The target is the helix-turn-helix type 11 domain-containing protein from Thermodesulfobacteriota.

Target sequence: MARKRSRPITKEDVKFVFENYLNMSAAEIAEKLGISKFQVMKIVTELRKRGVNIPKKVGKRENPIDAFVKELKEAGKV

Starting antibody Fv, with heavy and light chains each numbered sequentially: VH: EVQLVQSGAEVKKPGASVKVSCKASGYDDDSGYTHWVRQAPGQGLEWMGRIDLEDGDTNYAQKFQGRVTMTRDTSISTAYMELSRLRSDDTAVYYCARMGLAYWGQGTLVTVSS VL: QSVLTQPPSVSEAPRQRVTISCSGSSSNSGRYIIHWYQQLPGKAPKLLIYYNSRRAAGVSDRFSGSKSGTSASLAISGLQSEDEADYYCAASPILRPGTVFGGGTKLTVL

Here is the predicted structure of the unmutated complex.
């Protein structure tokens, strides 16, 4: 099946993601908005980059790259 | 469209455990949450918790923490809820639901009596 | 122990309009998302309204939801005997995981 083209993200999409991220899975948010799970996660990432405090979901393992960077910082190498 | 089919009614003694299954039929991917909600006779709905079908991550209502275990088997598109140390006030219909509580199973009556 | 308060029952005549209220704790502000469910006797709940005011697929436009501060309402217009059911609000907090149902409201169409 051919991949559906993504639509432009709106302010309302961003608000929906922000307000539901802790209580809906990314897949459920994507379904409700008619966008991809990748687009949902990109919205979360971009919000965090801009200083919006979005807690990480409970039970997720730490990203291995983030874990390594944390070790470097604690050792004073960066 | 996803249909959720739950295991059949069960009768249990106090102190036992029960494990209710919830099978998604038709096409389904292994993403999203399965929620568990119960309803005691003549009472309202009570959210018990949910499981992320993709990675098995769970979140339980505090009332059930330590007594409830939610699992899944993605190879057969099935989620499970196990409630231990049953009491008579655990008698209820237990529902599974998916897609933000939009699709509900038919419910499973669990009766706890001595 | 419900965080969400609903009237135990409401009634109204056929073809009229009814509202069902859902109130949260005023001290916690309205930082949660409200959903509404219909439960016909002997049936599983059915989603009517999600995200405060969005109608679920296939739900008649006779059903509408609104939220203001710590209060939310479900309105049903053009009442029909088939609308006799229990109605539940549910809250999903924005800043923490978990869902809470209100106590439910029995609607009678007289």
């Amino acid at each position: 099946m051919a991949r559906k083209r993504s639509r432009p993200i709106t302010k309302e999409d961003v608000k929906f993601v922000f307000e539901n991220y802790l209580n809906m899975s990314a897949a459920e948010i994507a379904e409700k908005l008619g966008i991809s799970k990748f687009q949902v996660m990109k919205i979360v990432t971009e919000l965090r980059k801009r200083g919006v405090n979005i807690p990480k979901k409970v039970g997720k393992r730490e990203n291995p790259i983030d874990a390594f960077v944390k070790e470097l910082k604690e050792a004073g190498k960066v | 469209e996803v249909q959720l089919v739950q295991s059949g009614a069960e009768v249990k003694k106090p102190g036992a455990s029960v494990k209710v299954s919830c099978k998604a039929s038709g096409y389904d991917d292994d993403s999203g949450y399965t929620h568990w909600v119960r309803q005691a006779p003549g009472q309202g709905l009570e959210w018990m918790g949910r499981i992320d079908l993709e990675d098995g991550d769970t979140n339980y209502a505090q009332k059930f923490q330590g007594r409830v275990t939610m699992t899944r088997d993605t190879s057969i598109s099935t989620a499970y809820m196990e409630l231990s140390r049953l009491r008579s006030d655990d008698t209820a219909v237990y529902y599974c639901a998916r897609m933000g509580l939009a699709y509900w199973g038919q419910g499973t009556l669990v009766t706890v009596s001595s | 122990q419900s965080v969400l308060t609903q009237p135990p029952s409401v009634s109204e005549a056929p073809r009229q309009r009814v509202t069902i209220s859902c109130s949260g704790s005023s001290s916690n502000s309205g930082r949660y998302i409200i959903h509404w469910y219909q439960q016909l006797p002997g049936k599983a709940p059915k989603l009517l309204i999600y995200y405060n005011s969005r109608r679920a697929a296939g739900v008649s436009d006779r059903f509408s939801g609104s939220k203001s501060g710590t209060s939310a309402s479900l309105a049903i217009s053009g009442l029909q005997s088939e609308d006799e059911a229990d109605y539940y609000c549910a809250a999903s907090p924005i800043l923490r995981p978990g869902t809470v149902f209100g106590g439910g409201t029995k609607l009678t169409v007289l």

Every structure and outcome here comes from computational prediction, and none has been measured in an assay.

The first candidate carries light P93V, and the modelled interface is essentially unchanged. In CDR-L3, the proline's backbone hydrogen-bonds to target N23, whereas valine only grazes that residue. New contacts form between light Y51 and target N20 and between light L95 and target F18, and may offset the lost bond. Proline stays.

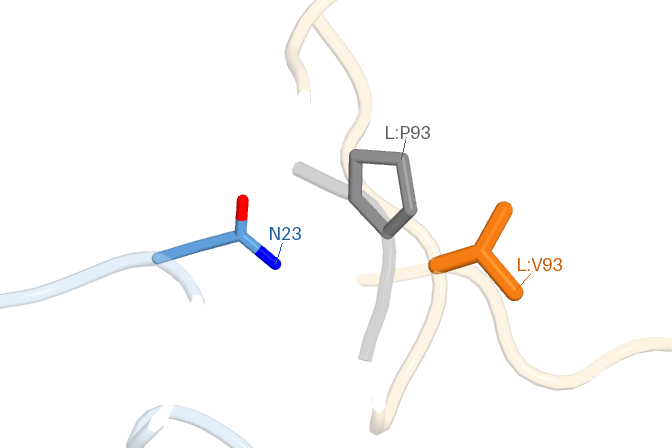
Light P93V is shown with target N23, with the old side chain in gray, the new one in orange and target residues in blue. Here and below, any dashes link polar atoms that lie close in one sampled model; the discussion ignores those that don't recur across predictions.

Heavy S31G and light I94Q come together, and the candidate is predicted to bind far worse. Beforehand, heavy S31 in CDR-H1 brushes target A27, while light I94 in CDR-L3 rests against target F18 and E19. Afterwards, the binder cannot be placed reliably. A polar amide may be a poor partner for the F18 ring, but glycine could also loosen CDR-H1, so the edits cannot be judged separately. Both are dropped.

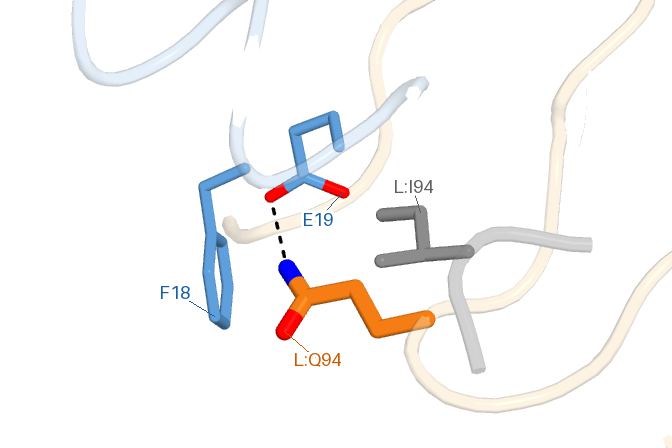
Light I94Q is shown with target F18 and E19.

With heavy R50F, the modelled interface improves. The arginine in CDR-H2 has no consistent partner on the target, and phenylalanine makes light contact with target L22 and N23. So small a contact suggests that the benefit may also come from removing an unpaired charge beside a leucine. The edit is carried forward.

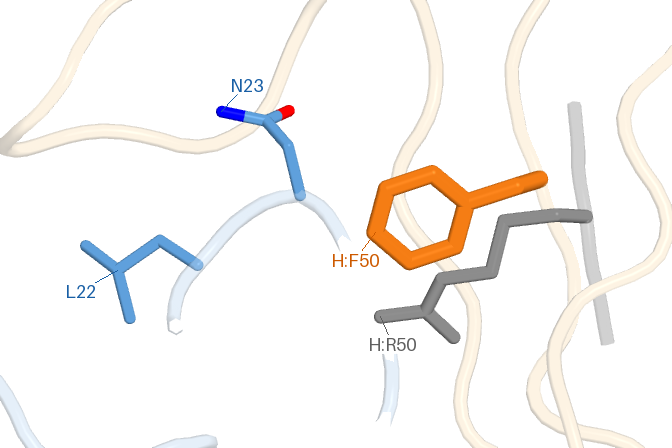
Heavy R50F is shown with target L22 and N23.

Heavy Y33Q is predicted to bind worse than the best design so far. This CDR-H1 tyrosine lies along target N23, M24 and S25, hydrogen-bonds to target K57 and makes a backbone hydrogen bond with target E28. With glutamine, the arrangement of the complex becomes uncertain. An amide can form hydrogen bonds, but probably cannot replace the ring's broad, rigid surface. Tyrosine is retained.

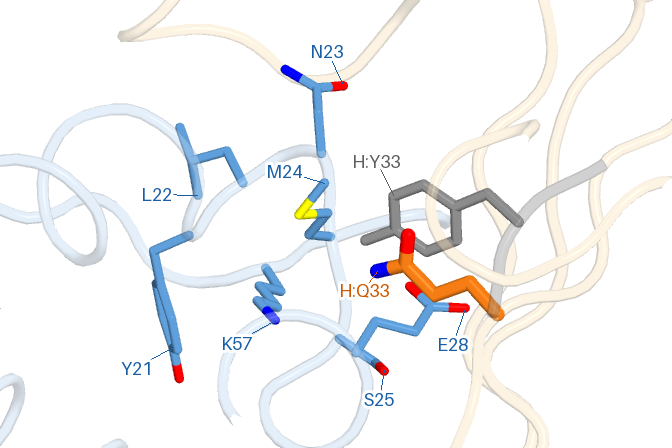
Heavy Y33Q is shown with target Y21, L22, N23, M24, S25, E28 and K57.

Light R96K leaves predicted binding about level. Both residues hydrogen-bond to target N23 through the CDR-L3 backbone, so the contact does not require arginine's guanidinium group. The best design so far keeps its arginine.

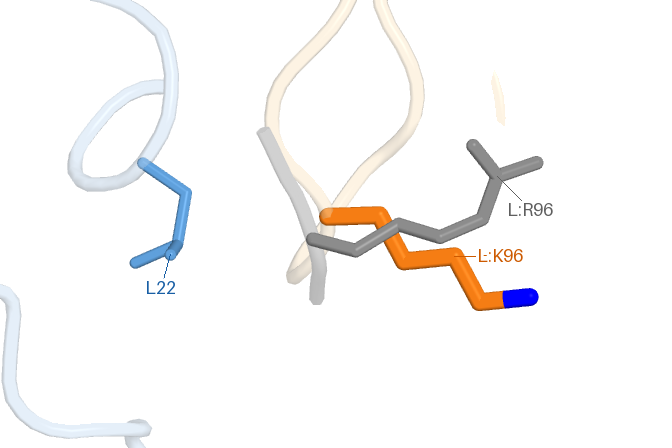
Light R96K is shown with target L22.

The modelled interface deteriorates with light I33A. Isoleucine in CDR-L1 leans against target E19, and the alanine candidate has no dependable placement on the target. A methyl group is probably too short to preserve that contact, and the edit is set aside.

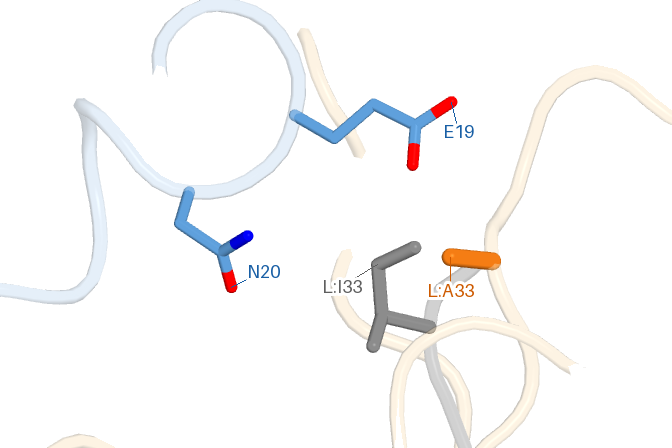
Light I33A is shown with target E19 and N20.

The next candidate, light G98L, is predicted to bind worse. The glycine in CDR-L3 makes a backbone hydrogen bond to target N23, but with leucine it is unclear how the partners meet. That leaves no trustworthy new contacts from which to explain the loss. Glycine remains.

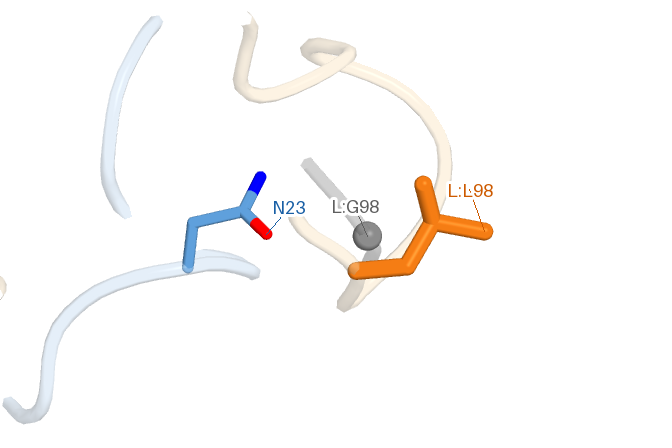
Light G98L is shown with target N23.

When heavy M99F is introduced, the modelled interface deteriorates. Methionine in CDR-H3 nestles against target E28 and E31, while phenylalanine only skims E28. A flexible chain can plausibly follow the carbon stems of these glutamates more closely than a rigid ring can. Methionine is kept.

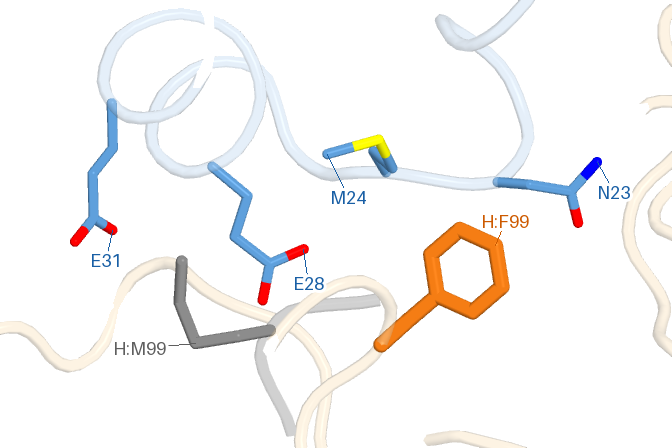
Heavy M99F is shown with target N23, M24, E28 and E31.

Light I33F gives a candidate that is predicted to bind worse. The ring keeps isoleucine's contact with target E19 and also reaches target K15, and heavy H35 gains a hydrogen bond to the backbone of target N23. However, light Y51 loses both its packing and its hydrogen bond with E19, and light R54 comes away from target F16. The ring seems to disturb its neighbours. Taken with the alanine result, this suggests a site that suits a medium-sized side chain, and isoleucine stays.

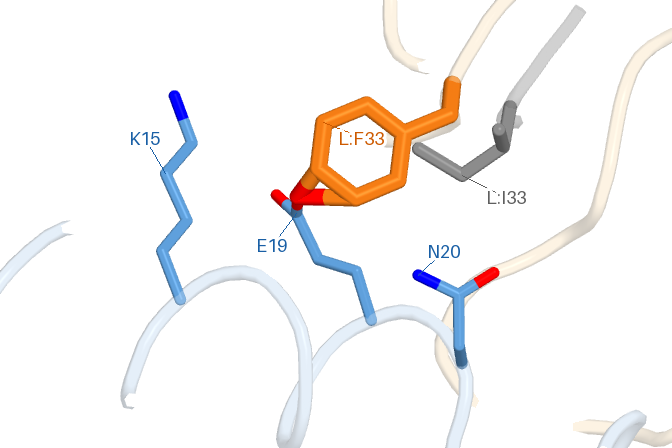
Light I33F is shown with target K15, E19 and N20.

Heavy D57N is predicted to bind better. The aspartate in CDR-H2 rests against target V58, whereas asparagine meets target G59 and hydrogen-bonds to its backbone. The two side chains are nearly the same size, but the amide can donate a hydrogen bond and the carboxylate cannot, which may explain the better fit to this loop. The edit joins heavy R50F in the best design so far.

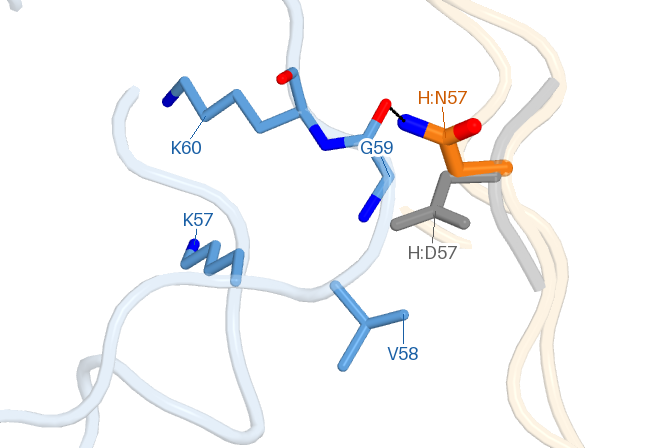
Heavy D57N is shown with target K57, V58, G59 and K60.

With light G98A, the modelled interface deteriorates sharply. The backbone hydrogen bond to target N23 survives, although light L95 loses contact with target F18. Glycine can adopt backbone angles that other residues resist, but these contacts do not establish that as the cause or account for so large a loss. The edit is dropped.

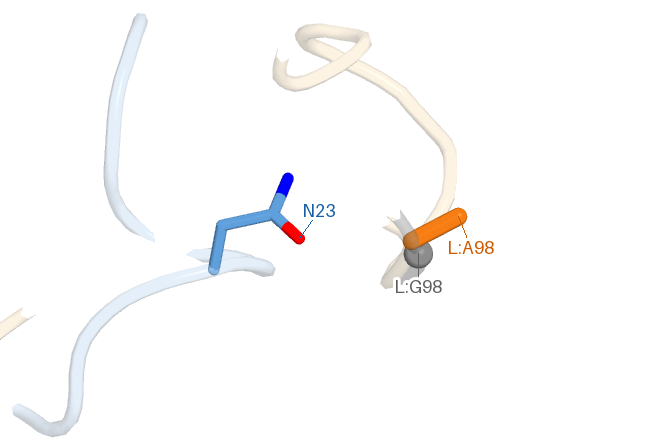
Light G98A is shown with target N23.

Heavy D55Y and light Y51N are made together, and the modelled interface improves. In CDR-H2, heavy D55 only grazes target K60, while the new tyrosine lies against target R61, a common pairing of ring and arginine. In CDR-L2, asparagine gives up the old tyrosine's packing against target E19, yet still hydrogen-bonds to it and still contacts target F16. Heavy H35 also gains a hydrogen bond to the backbone of target N23, and light L95 leaves target F18. The gain cannot be assigned to either edit, and both are carried forward.

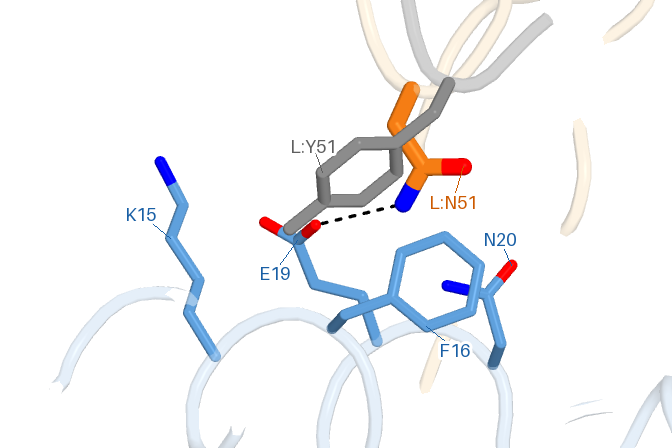
Light Y51N is shown with target K15, F16, E19 and N20.

The candidate combining heavy Y27I and heavy F50W is predicted to bind worse. In CDR-H1, isoleucine loses the tyrosine's faint contact with target E31. Tryptophan, like phenylalanine, only brushes target L22 and N23, but light P93 and R96 lose their backbone hydrogen bonds to N23. The larger ring may displace CDR-L3, though the other edit could also contribute. Neither is kept.

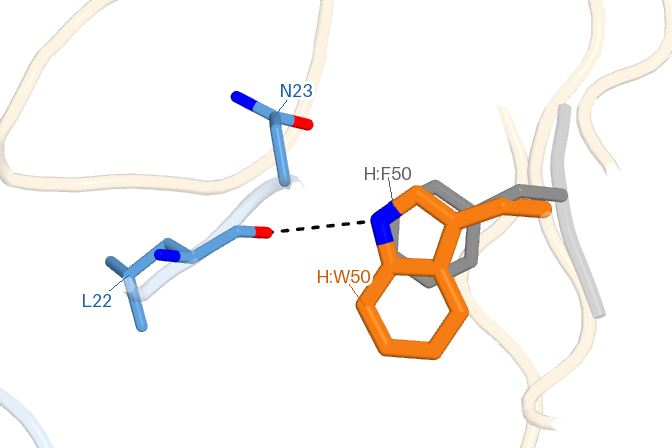
Heavy F50W is shown with target L22 and N23.

Predicted binding holds steady with light G98R. The backbone hydrogen bond to target N23 persists, and light P97 gains contact with target L22. Since arginine is tolerated where alanine and leucine are not, neither a lack of room nor a strict need for glycine explains this position. The new contact might compensate for some cost, but there is no net gain and glycine stays.

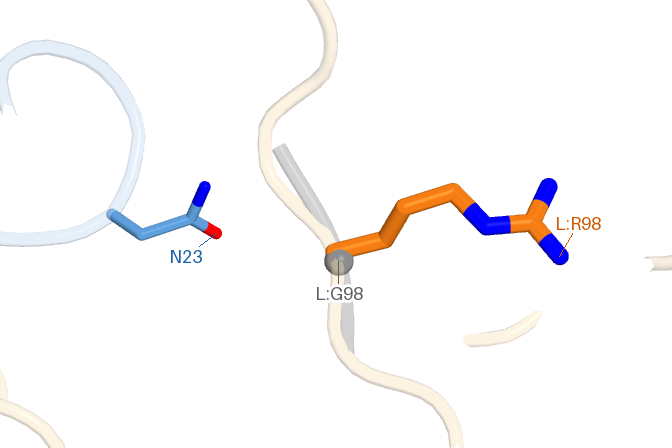
Light G98R is shown with target N23.

Heavy S31D makes little difference to the modelled interface. In the best design so far, the serine's backbone hydrogen-bonds to target S25. Aspartate preserves that bond and settles against target A27, an extra contact that brings no evident benefit. Serine is retained.

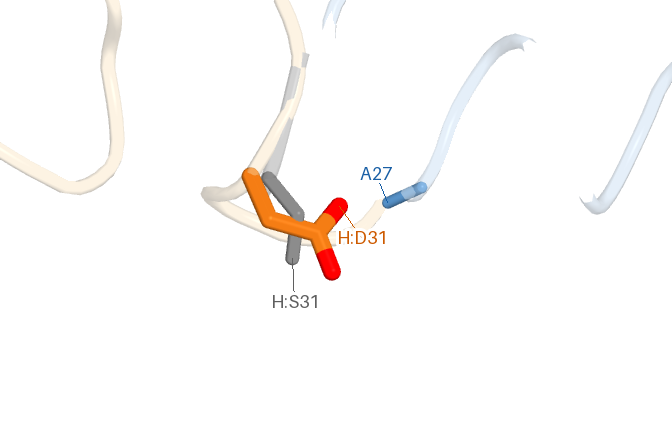
Heavy S31D is shown with target A27.

Heavy Y55G is predicted to bind about as well as the best design so far. The contact with target R61 disappears, and glycine finds no lasting partner. The ring therefore seems dispensable, and the earlier paired gain may owe more to removing the aspartate or to light Y51N. Tyrosine nevertheless remains in place.

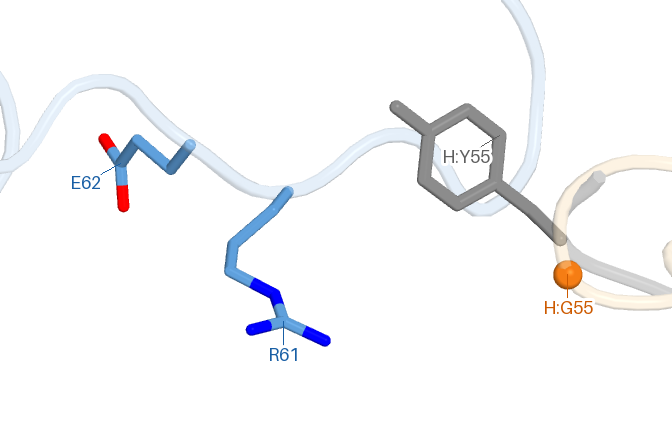
Heavy Y55G is shown with target R61 and E62.

Heavy F50Q yields a candidate predicted to bind far worse. Glutamine replaces the ring's slight contacts with a hydrogen bond to the backbone of target L22. Meanwhile, heavy Y33 loses its hydrogen bond to target K57, and light P93 loses its backbone bond to target N23. With arginine also less favorable here, phenylalanine may serve mainly as a nonpolar support that keeps neighbouring contacts aligned. It is kept.

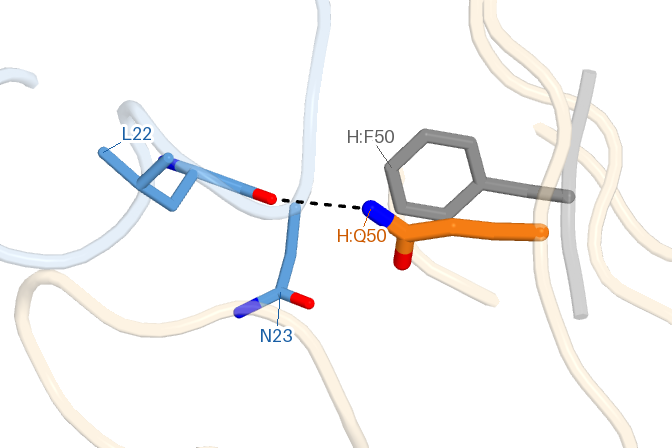
Heavy F50Q is shown with target L22 and N23.

Light N51S paired with light I94V leaves the modelled interface much as it is. Serine still meets target F16, but hydrogen-bonds to target N20 in place of E19. Valine preserves isoleucine's contacts with target F18 and E19, and light R31 also reaches F18. The smaller residues appear to do similar work, at least as a pair, and are not adopted.

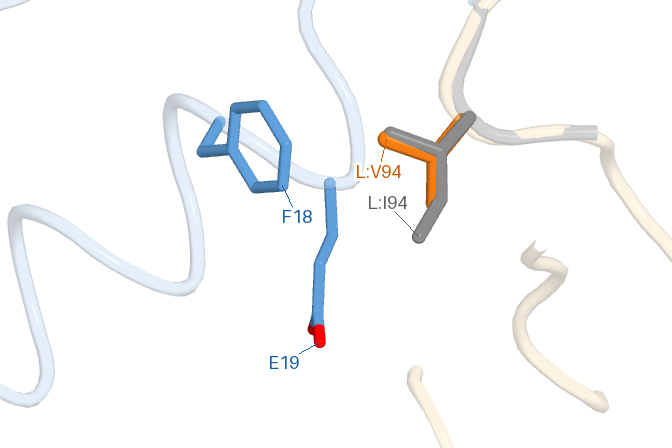
Light I94V is shown with target F18 and E19.

The best design overall carries heavy R50F, D55Y and D57N with light Y51N. It is predicted to bind far better than the starting design, with moderate confidence in the modelled interface.

Final sequences: VH: EVQLVQSGAEVKKPGASVKVSCKASGYDDDSGYTHWVRQAPGQGLEWMGFIDLEYGNTNYAQKFQGRVTMTRDTSISTAYMELSRLRSDDTAVYYCARMGLAYWGQGTLVTVSS VL: QSVLTQPPSVSEAPRQRVTISCSGSSSNSGRYIIHWYQQLPGKAPKLLIYNNSRRAAGVSDRFSGSKSGTSASLAISGLQSEDEADYYCAASPILRPGTVFGGGTKLTVL

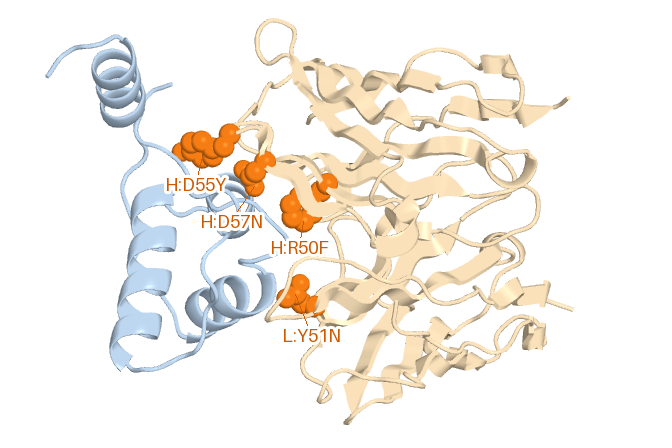
The whole final complex is shown with the target in pale blue, the binder in pale orange and the side chains that differ from the start as orange spheres.

The predictions favor a binder that surrounds target N23 with hydrogen bonds, from heavy H35 and the backbones of light P93, R96 and G98. Nearby, they favor tyrosine at heavy 33, spanning target N23 to S25, and phenylalanine at heavy 50, beside target L22. Flexible methionine at heavy 99 suits target E28 and E31, and a neutral amide at heavy 57 suits the backbone around target V58 and G59. Heavy E54 forms a salt bridge with target K37, although its contribution is untested.

Along target F16 to N20, the predictions favor isoleucine at light 33, and are compatible with a branched nonpolar residue at light 94 and a small hydrogen-bonding one at light 51. Light Y50 and R54 also cover F16, and light L95 meets target N53 and P55. There is some latitude at heavy 31 and 55 and at light 93 and 96.

The predictions disfavor glutamine at heavy 33 or 50, arginine at heavy 50, phenylalanine at heavy 99, alanine or phenylalanine at light 33, and alanine or leucine at light 98. Heavy F50W and light I94Q warrant caution, though each appears only alongside another edit. Against this target, a new contact is worth judging by whether the surrounding ones survive, especially those to N23 and E19.